An aspartate just past the end of a β-strand is the most distinctive residue of this site on EthD, the ethyl tert-butyl ether degradation protein of Pseudomonadota. Around it lie the strand's hydrophobic side chains, helical surfaces and loops. The binder is a nanobody, numbered sequentially rather than by an antibody scheme. Every structure and outcome here is computed, and nothing has been measured.

Target sequence: MINLTVLYPQPDDVEKFESDYADHIKLFHKRTGLPNDVKPYTVTRFAHGPQGKPPYYLMFSMPFDSAEALELAMTSPGMQAVAADVNRISTWGAPTVLIGQSD

Starting nanobody, the first baseline: QVQLQESGGGLVQAGGSLRLSCAASGTDFGVLRSGWYRQAPGKERELVAGILGDGMTHYADSVKSRFTISRDNAKNTVYLQMNSLKPEDTAVYYCAALVFGGTVTVYWGQGTQVTVSS

In silico complex, binder last:
């Protein structure tokens, strides 16, 4: 399984980030045609750990069953609009995009 | 399981037209992104045209203004209207769909040959 992961740095204004992120997710569902209740991804918000505030506030993770599926998704112009919106909303530092393999 | 079936390929003279169809079956919720790809002998597969879940379309520069992609959501079918065909359009044309379920999966059709004679 191939996972696309996007990590957002800690925002200075959490309420603004959450509002922007909600709009980002609406754009994703619009471009993909997903019903609002179908979420083929996970969103994790990081609580404070024993060593203080973590470097990331929010993690988006989406599983693909092949590298080909990921490549086709990432290279399409529609998903380029979604990817550009990641940069619009991550104003407190560049997002970290990771492609990983999980067992 | 999602299955894609292409039809409409064949031999046509330069300047002619063909309409390709790609019918999808076996999906419980939308084929979220559909597209036509082509592969000529000795070349890598390339995107020709795509249509998004919201209906937005995009085209390779080499086919803009000559090809039109469309979708009939009720029939779960994607079409490629190819006009003003050129010999360089000769390729196997594949329909592909990204399906967003528990994981994201790509499905391919078997391909349909398009041959444009000069």
């Amino acid at each position: 399984m191939i996972n696309l992961t996007v990590l957002y740095p800690q925002p200075d204004d959490v309420e603004k980030f959450e509002s922007d992120y909600a709009d980002h997710i609406k754009l994703f569902h619009k471009r993909t045609g997903l019903p609002n209740d179908v979420k083929p991804y996970t969103v994790t918000r990081f609580a404070h750990g024993p060593q203080g505030k973590p470097p990331y506030y929010l993690m988006f993770s989406m599983p693909f069953d092949s590298a080909e599926a990921l490549e086709l998704a990432m290279t399409s112009p529609g998903m380029q609009a979604v990817a550009a919106d990641v940069n619009r909303i991550s104003t407190w530092g560049a997002p970290t995009v990771l492609i990983g393999q999980s067992d | 399981q999602v299955q894609l079936q292409e039809s409409g390929g064949g031999l046509v003279q330069a300047g002619g037209s063909l309409r390709l169809s790609c019918a999808a079956s076996g999906t419980d919720f939308g084929v979220l992104r559909s597209g036509w790809y082509r592969q000529a002998p000795g070349k890598e597969r390339e995107l020709v045209a795509g249509i998004l879940g919201d209906g937005m379309t995009h085209y390779a520069d080499s086919v803009k203004s000559r090809f039109t992609i469309s979708r009939d959501n009720a029939k779960n079918t994607v079409y490629l209207q190819m006009n003003s065909l050129k010999p360089e359009d000769t390729a196997v044309y594949y329909c592909a769909a990204l399906v967003f379920g528990g994981t994201v999966t790509v499905y391919w059709g078997q391909g349909t040959q398009v041959t444009v004679s000069s």

The first design, L32Y/G101E, changes a CDR1 leucine with no consistent target contact and a CDR3 glycine that grazes target P40. Its predicted affinity is similar to the baseline's, which stays in place. Y32 reaches target T32 and E101 finds no lasting partner, while binder G53 loses its backbone hydrogen bond to target R31. Gain and loss may cancel.

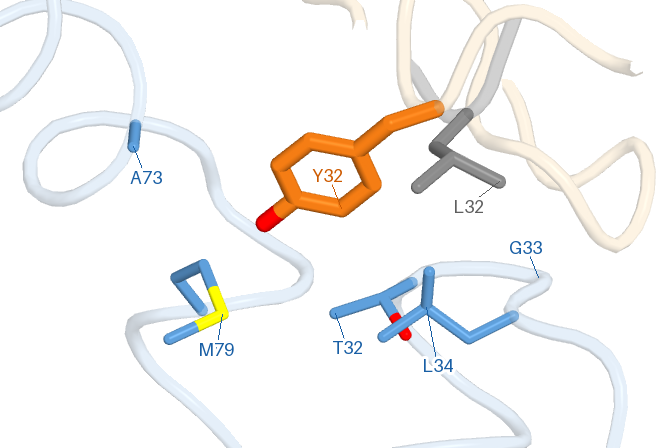
L32Y near target T32, G33 and L34, with the old side chain gray, the new one orange and target residues blue. Each close-up shows one of several predicted models, with close polar atoms joined by dashes; the text counts only contacts that most of the models share.

R33G/V104F removes a CDR1 arginine that hydrogen-bonds to target A73 and S76 and touches M79. It also enlarges a CDR3 valine that rests on target M62 and F64 and pairs its backbone with P63 and D65. Calculations indicate that these edits disfavor complex formation. F104 keeps the valine's contacts and adds target P40, but the glycine holds nothing, so the emptied position 33 is the likelier cost.

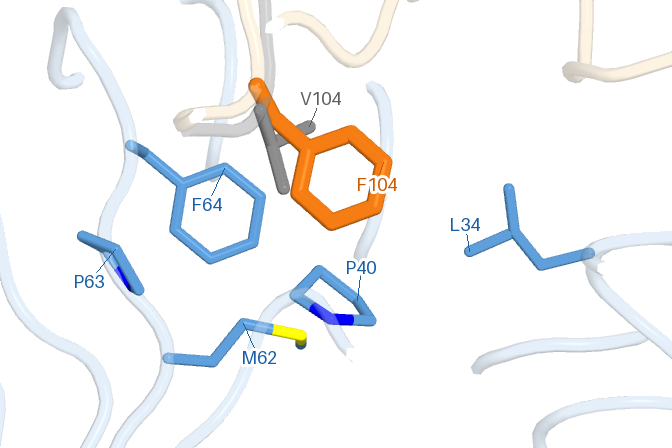
V104F among target L34, P40, M62, P63 and F64.

D54E/F100Q lengthens a CDR2 aspartate salt-bridged to target R31 and replaces a CDR3 ring lying against target T32, L34 and P40. The modelled grip loosens sharply, and no reliable complex emerges. A polar amide plausibly suits that largely nonpolar patch poorly, though the glutamate could also be responsible.

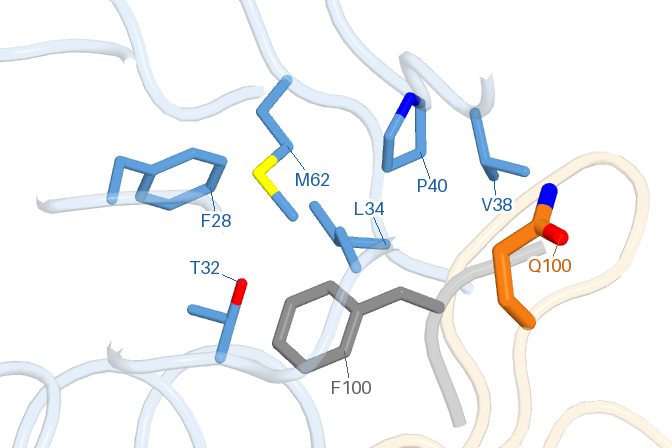
F100Q with target T32, L34, V38, P40 and M62.

H58L/V106R alters a CDR2 histidine touching target P77 and a CDR3 valine seated against the target helix at E68, A69 and L72. The result is a steep decline in predicted binding, with no trustworthy placement. Although arginine could in principle pair with E68, it may be too long and polar for the valine's seat.

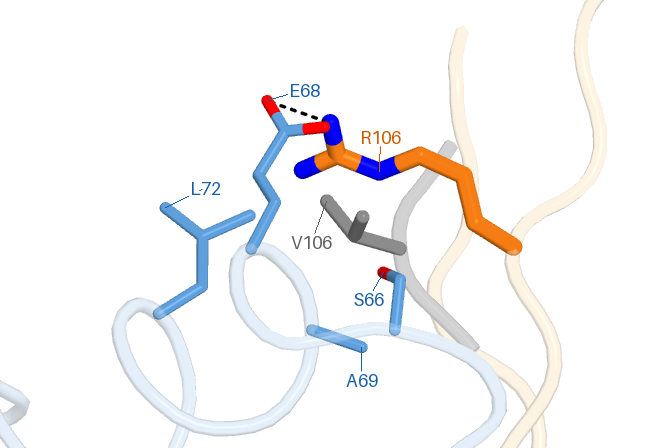
V106R beside target S66, E68, A69 and L72.

L32Q/D54W/T105Y changes the idle CDR1 leucine, the aspartate paired with target R31 and a CDR3 threonine hydrogen-bonded to target D65. Predicted affinity is far lower than the baseline's, and the binder's position is uncertain. Swapping two short polar side chains for bulky rings probably disrupts their partnerships, but the edits cannot be separated.

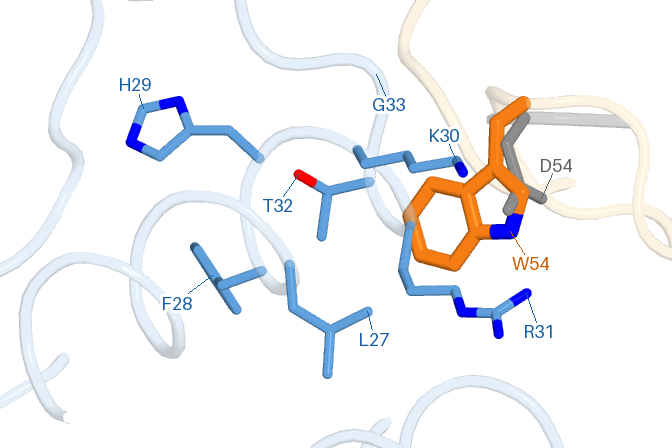
D54W near target K30 and R31, with the variant laid onto the earlier design's pose.

H58Y/T103G revisits the histidine on target P77 and trims a CDR3 threonine that hydrogen-bonds to the target backbone from P63 to D65. Calculations indicate that the pair favors complex formation, and it becomes the baseline. Y58 covers target S76 as well as P77, while G103 only brushes M1, P63 and D65. The broader ring or a more flexible CDR3 may outweigh the lost bonds, which include that of binder R33 to target S76.

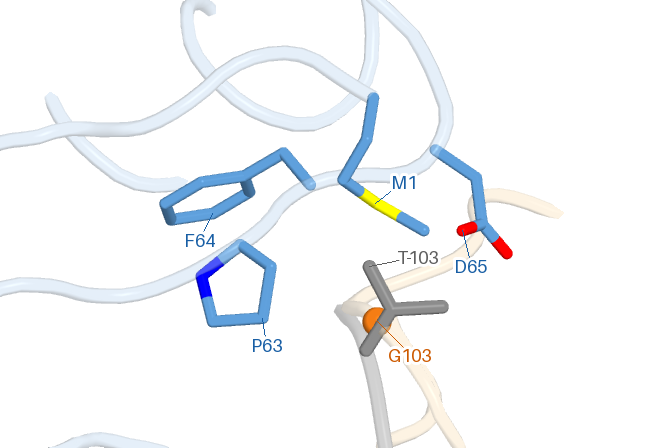
T103G beside target M1, P63, F64 and D65.

G53S/G103R/T105S changes the CDR2 glycine backbone-bonded to target R31, the newly introduced glycine and the threonine bonded to target D65. The modelled grip neither tightens nor loosens, so the baseline stands. S53 hydrogen-bonds to the backbone of target G33, R103 forms a salt bridge with D65, and S105 preserves the threonine's bond. Binder D54 and Y58 lose some packing, perhaps offsetting the gains.

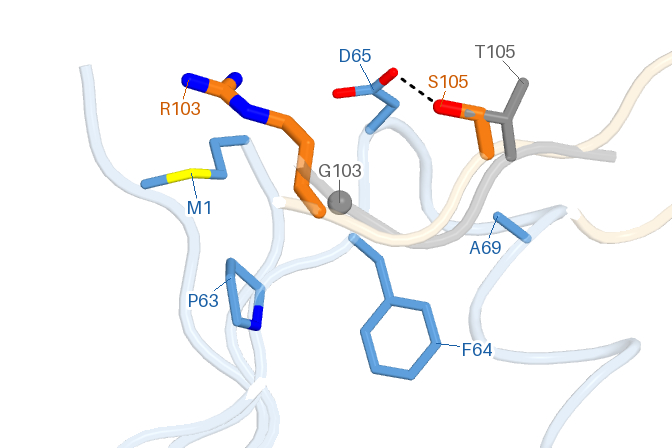
G103R and T105S around target P63, F64, D65 and A69.

G103Y/V106Y places rings at the glycine skimming target M1, P63 and D65 and at the valine on the target helix. Predicted binding falls steeply, leaving no dependable structure. Position 103 has already accommodated a long arginine, whereas both designs enlarging position 106 fare badly, so crowding at the helix is the stronger suspect.

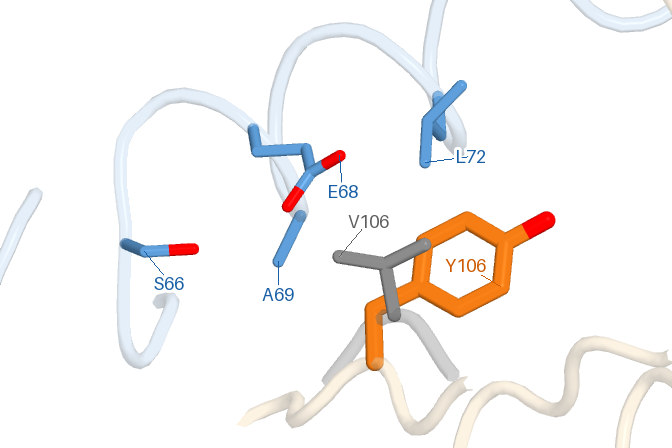
V106Y against target S66, E68, A69 and L72.

G53P/G103E replaces the glycine bonded to target R31 and the one near target D65. Affinity is predicted to be lower than the baseline's. P53 touches target G33 but lacks the backbone bond, and proline has no amide hydrogen to donate. E103 lies along target P63 to D65, bringing like charges together. Either change could account for the loss.

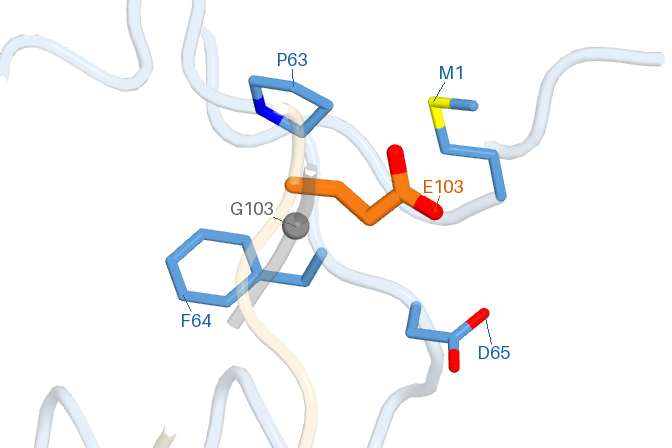
G103E beside target M1, P63, F64 and D65.

L32P/T105I changes the leucine, which in this baseline touches target T32 and L34, and the threonine bonded to target D65. Calculations indicate that the edits strongly disfavor complex formation, and they yield no credible arrangement. Isoleucine lacks a hydroxyl for D65, and proline may distort CDR1.

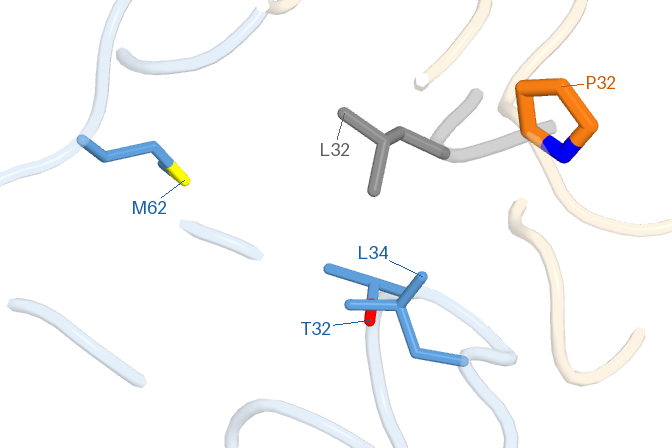
L32P near target T32, L34 and M62.

L32F/F100Y alters the same leucine and the CDR3 ring, now lying on target L34, V38 and P40. The modelled grip tightens, and this design becomes the baseline. F32 rests on target G33 and L34, and Y100 extends its reach to P35. Binder R33 gains hydrogen bonds to the target backbone at R31, T32 and A73, although CDR2 loses contacts, including the backbone bond of G53. The two rings may together seat the target loop better.

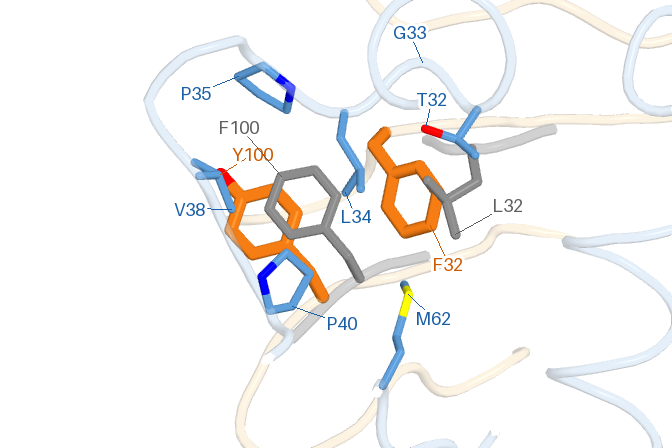
F100Y and L32F along target T32, G33, L34, P35, V38 and P40.

L98F/G102V enlarges two CDR3 residues, a leucine on target L72 and A73 and a glycine just reaching target M1 and P63. Predicted binding declines. F98 finds no new partner and V102 touches only M1, while binder R33 loses its backbone bond to target L72 and binder V106 leaves E68. The added bulk may nudge the binder away from the helix.

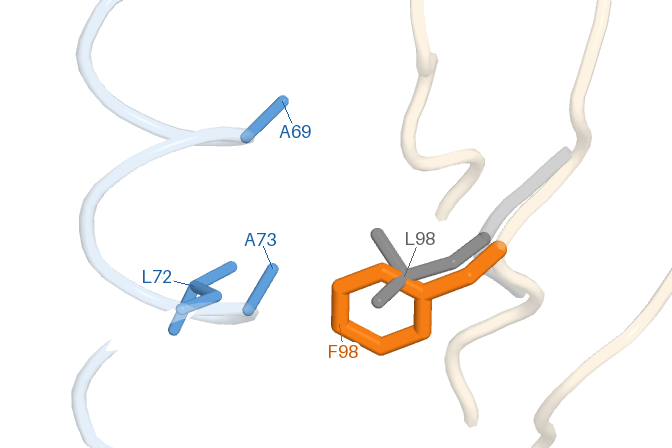
L98F facing target A69, L72 and A73.

L52I/G53R changes adjacent CDR2 residues, the leucine resting on target G33 and the glycine grazing it. Predicted affinity is lower than the baseline's. I52 spreads over target R31 to G33 and R53 reaches G33 and P35, but binder F32 leaves G33 and binder R33 loses its bonds to R31 and T32. CDR2 seems to gain contact at the expense of CDR1.

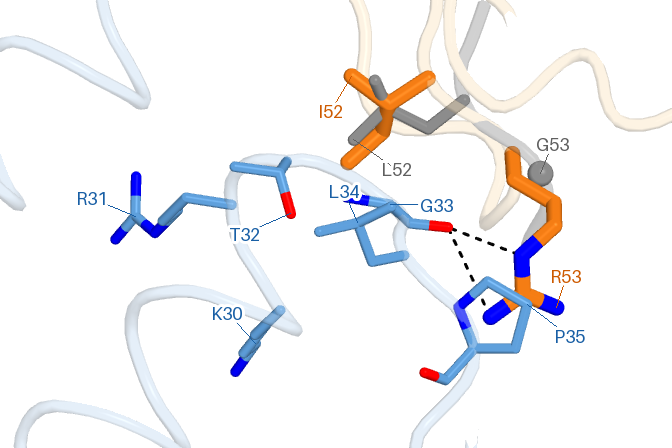
L52I and G53R along target K30 through P35.

R33I/G102A removes the arginine bonded to the backbone of target R31, T32, L72 and A73, and adds a methyl to the glycine near target M1 and P63. Calculations indicate a neutral effect on complex formation, and the baseline is retained. I33 only skims target A73 and S76, and A102 skims P63. Binder F32 and L52 also lose contacts, while binder D54 regains its salt bridge with target R31. That may compensate, but the contacts do not fully explain why so much loss is tolerated.

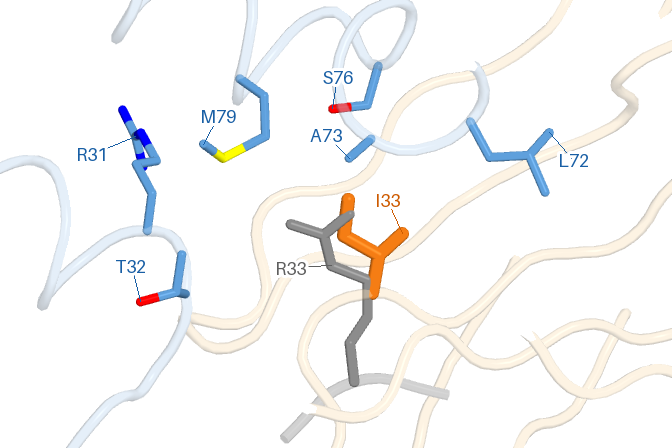
R33I among target R31, T32, L72, A73 and S76.

G53S/V104I/T105S changes the glycine near target G33, the valine touching target F64 and the threonine bonded to target D65. The modelled grip tightens, making this the baseline. S53 bonds to the G33 backbone and S105 keeps the bond to D65. I104 preserves the backbone pairing with target P63 and D65 while contacting P40, M62 and F64. Both serines appeared earlier in a neutral design, which hints that fuller hydrophobic packing by isoleucine matters, although no design tests it alone.

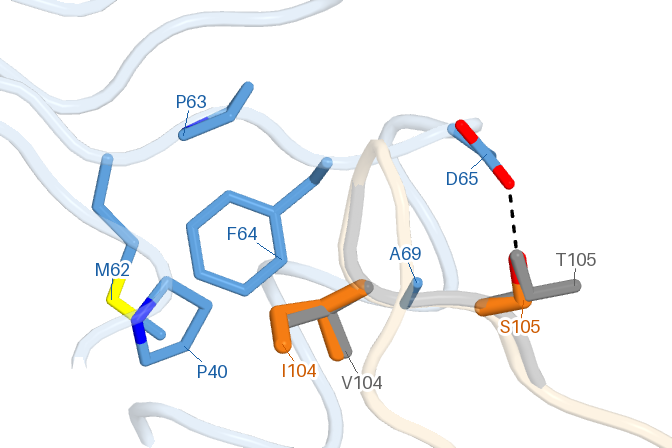
V104I and T105S with target P40, M62, P63, F64 and D65.

R33Y/L52T/G102R replaces the arginine bridging the target's loop and helix, the leucine on target G33 and the glycine near target M1 and P63. Predicted binding declines. Y33 lies on target S76 and P77 without the arginine's hydrogen bonds, T52 makes only glancing contacts, and R102 touches M1. Binder Y58 loses S76, perhaps displaced by the new ring. Since isoleucine was tolerated at 33, the arginine's absence alone is an incomplete explanation.

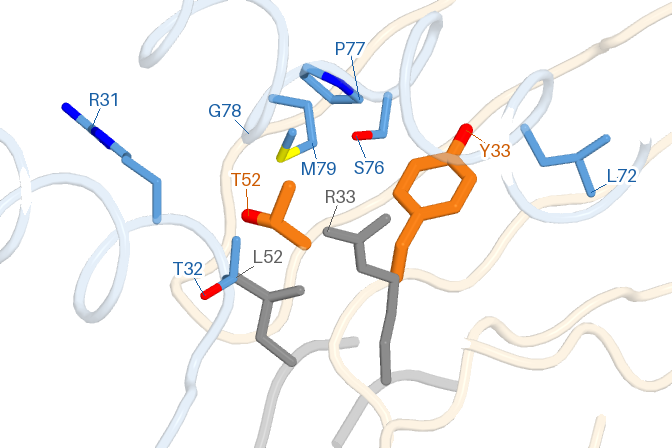
R33Y and L52T near target R31, T32, S76, P77 and G78.

The best design overall carries L32F/G53S/H58Y/F100Y/T103G/V104I/T105S. It is predicted to bind far better than the starting nanobody, and its interface is modelled with confidence.

Final sequence: QVQLQESGGGLVQAGGSLRLSCAASGTDFGVFRSGWYRQAPGKERELVAGILSDGMTYYADSVKSRFTISRDNAKNTVYLQMNSLKPEDTAVYYCAALVYGGGISVYWGQGTQVTVSS

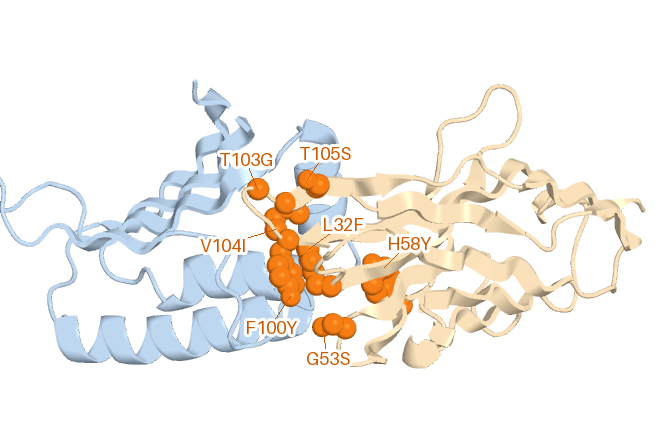
The final complex, with the target pale blue, the binder pale orange and side chains that differ from the start as orange spheres.

Against this target, the predictions favor a CDR3 that pairs its backbone with target P63 and D65, with a branched hydrophobic residue at binder position 104 and a small hydroxyl-bearing one at 105 for D65. Compact aliphatic residues at 98 and 106 suit the target helix around L72, supported by framework Y37 and W108. Aromatic rings at binder 32 and 100 cover the target loop around L34, and tyrosine at 58 covers S76 and P77. Arginine at binder 33 links that loop to the helix, though it appears replaceable, while leucine at 52 and serine at 53 meet target G33.

The predictions discourage bulk at binder 98, 102 and especially 106, an acid at 103 beside target D65, proline at 32 or 53, glutamine at 100, and replacement of D54 or the small polar residue at 105 with something larger. Because every design combines edits, each preference remains an inference, and added contacts are best judged alongside those they displace.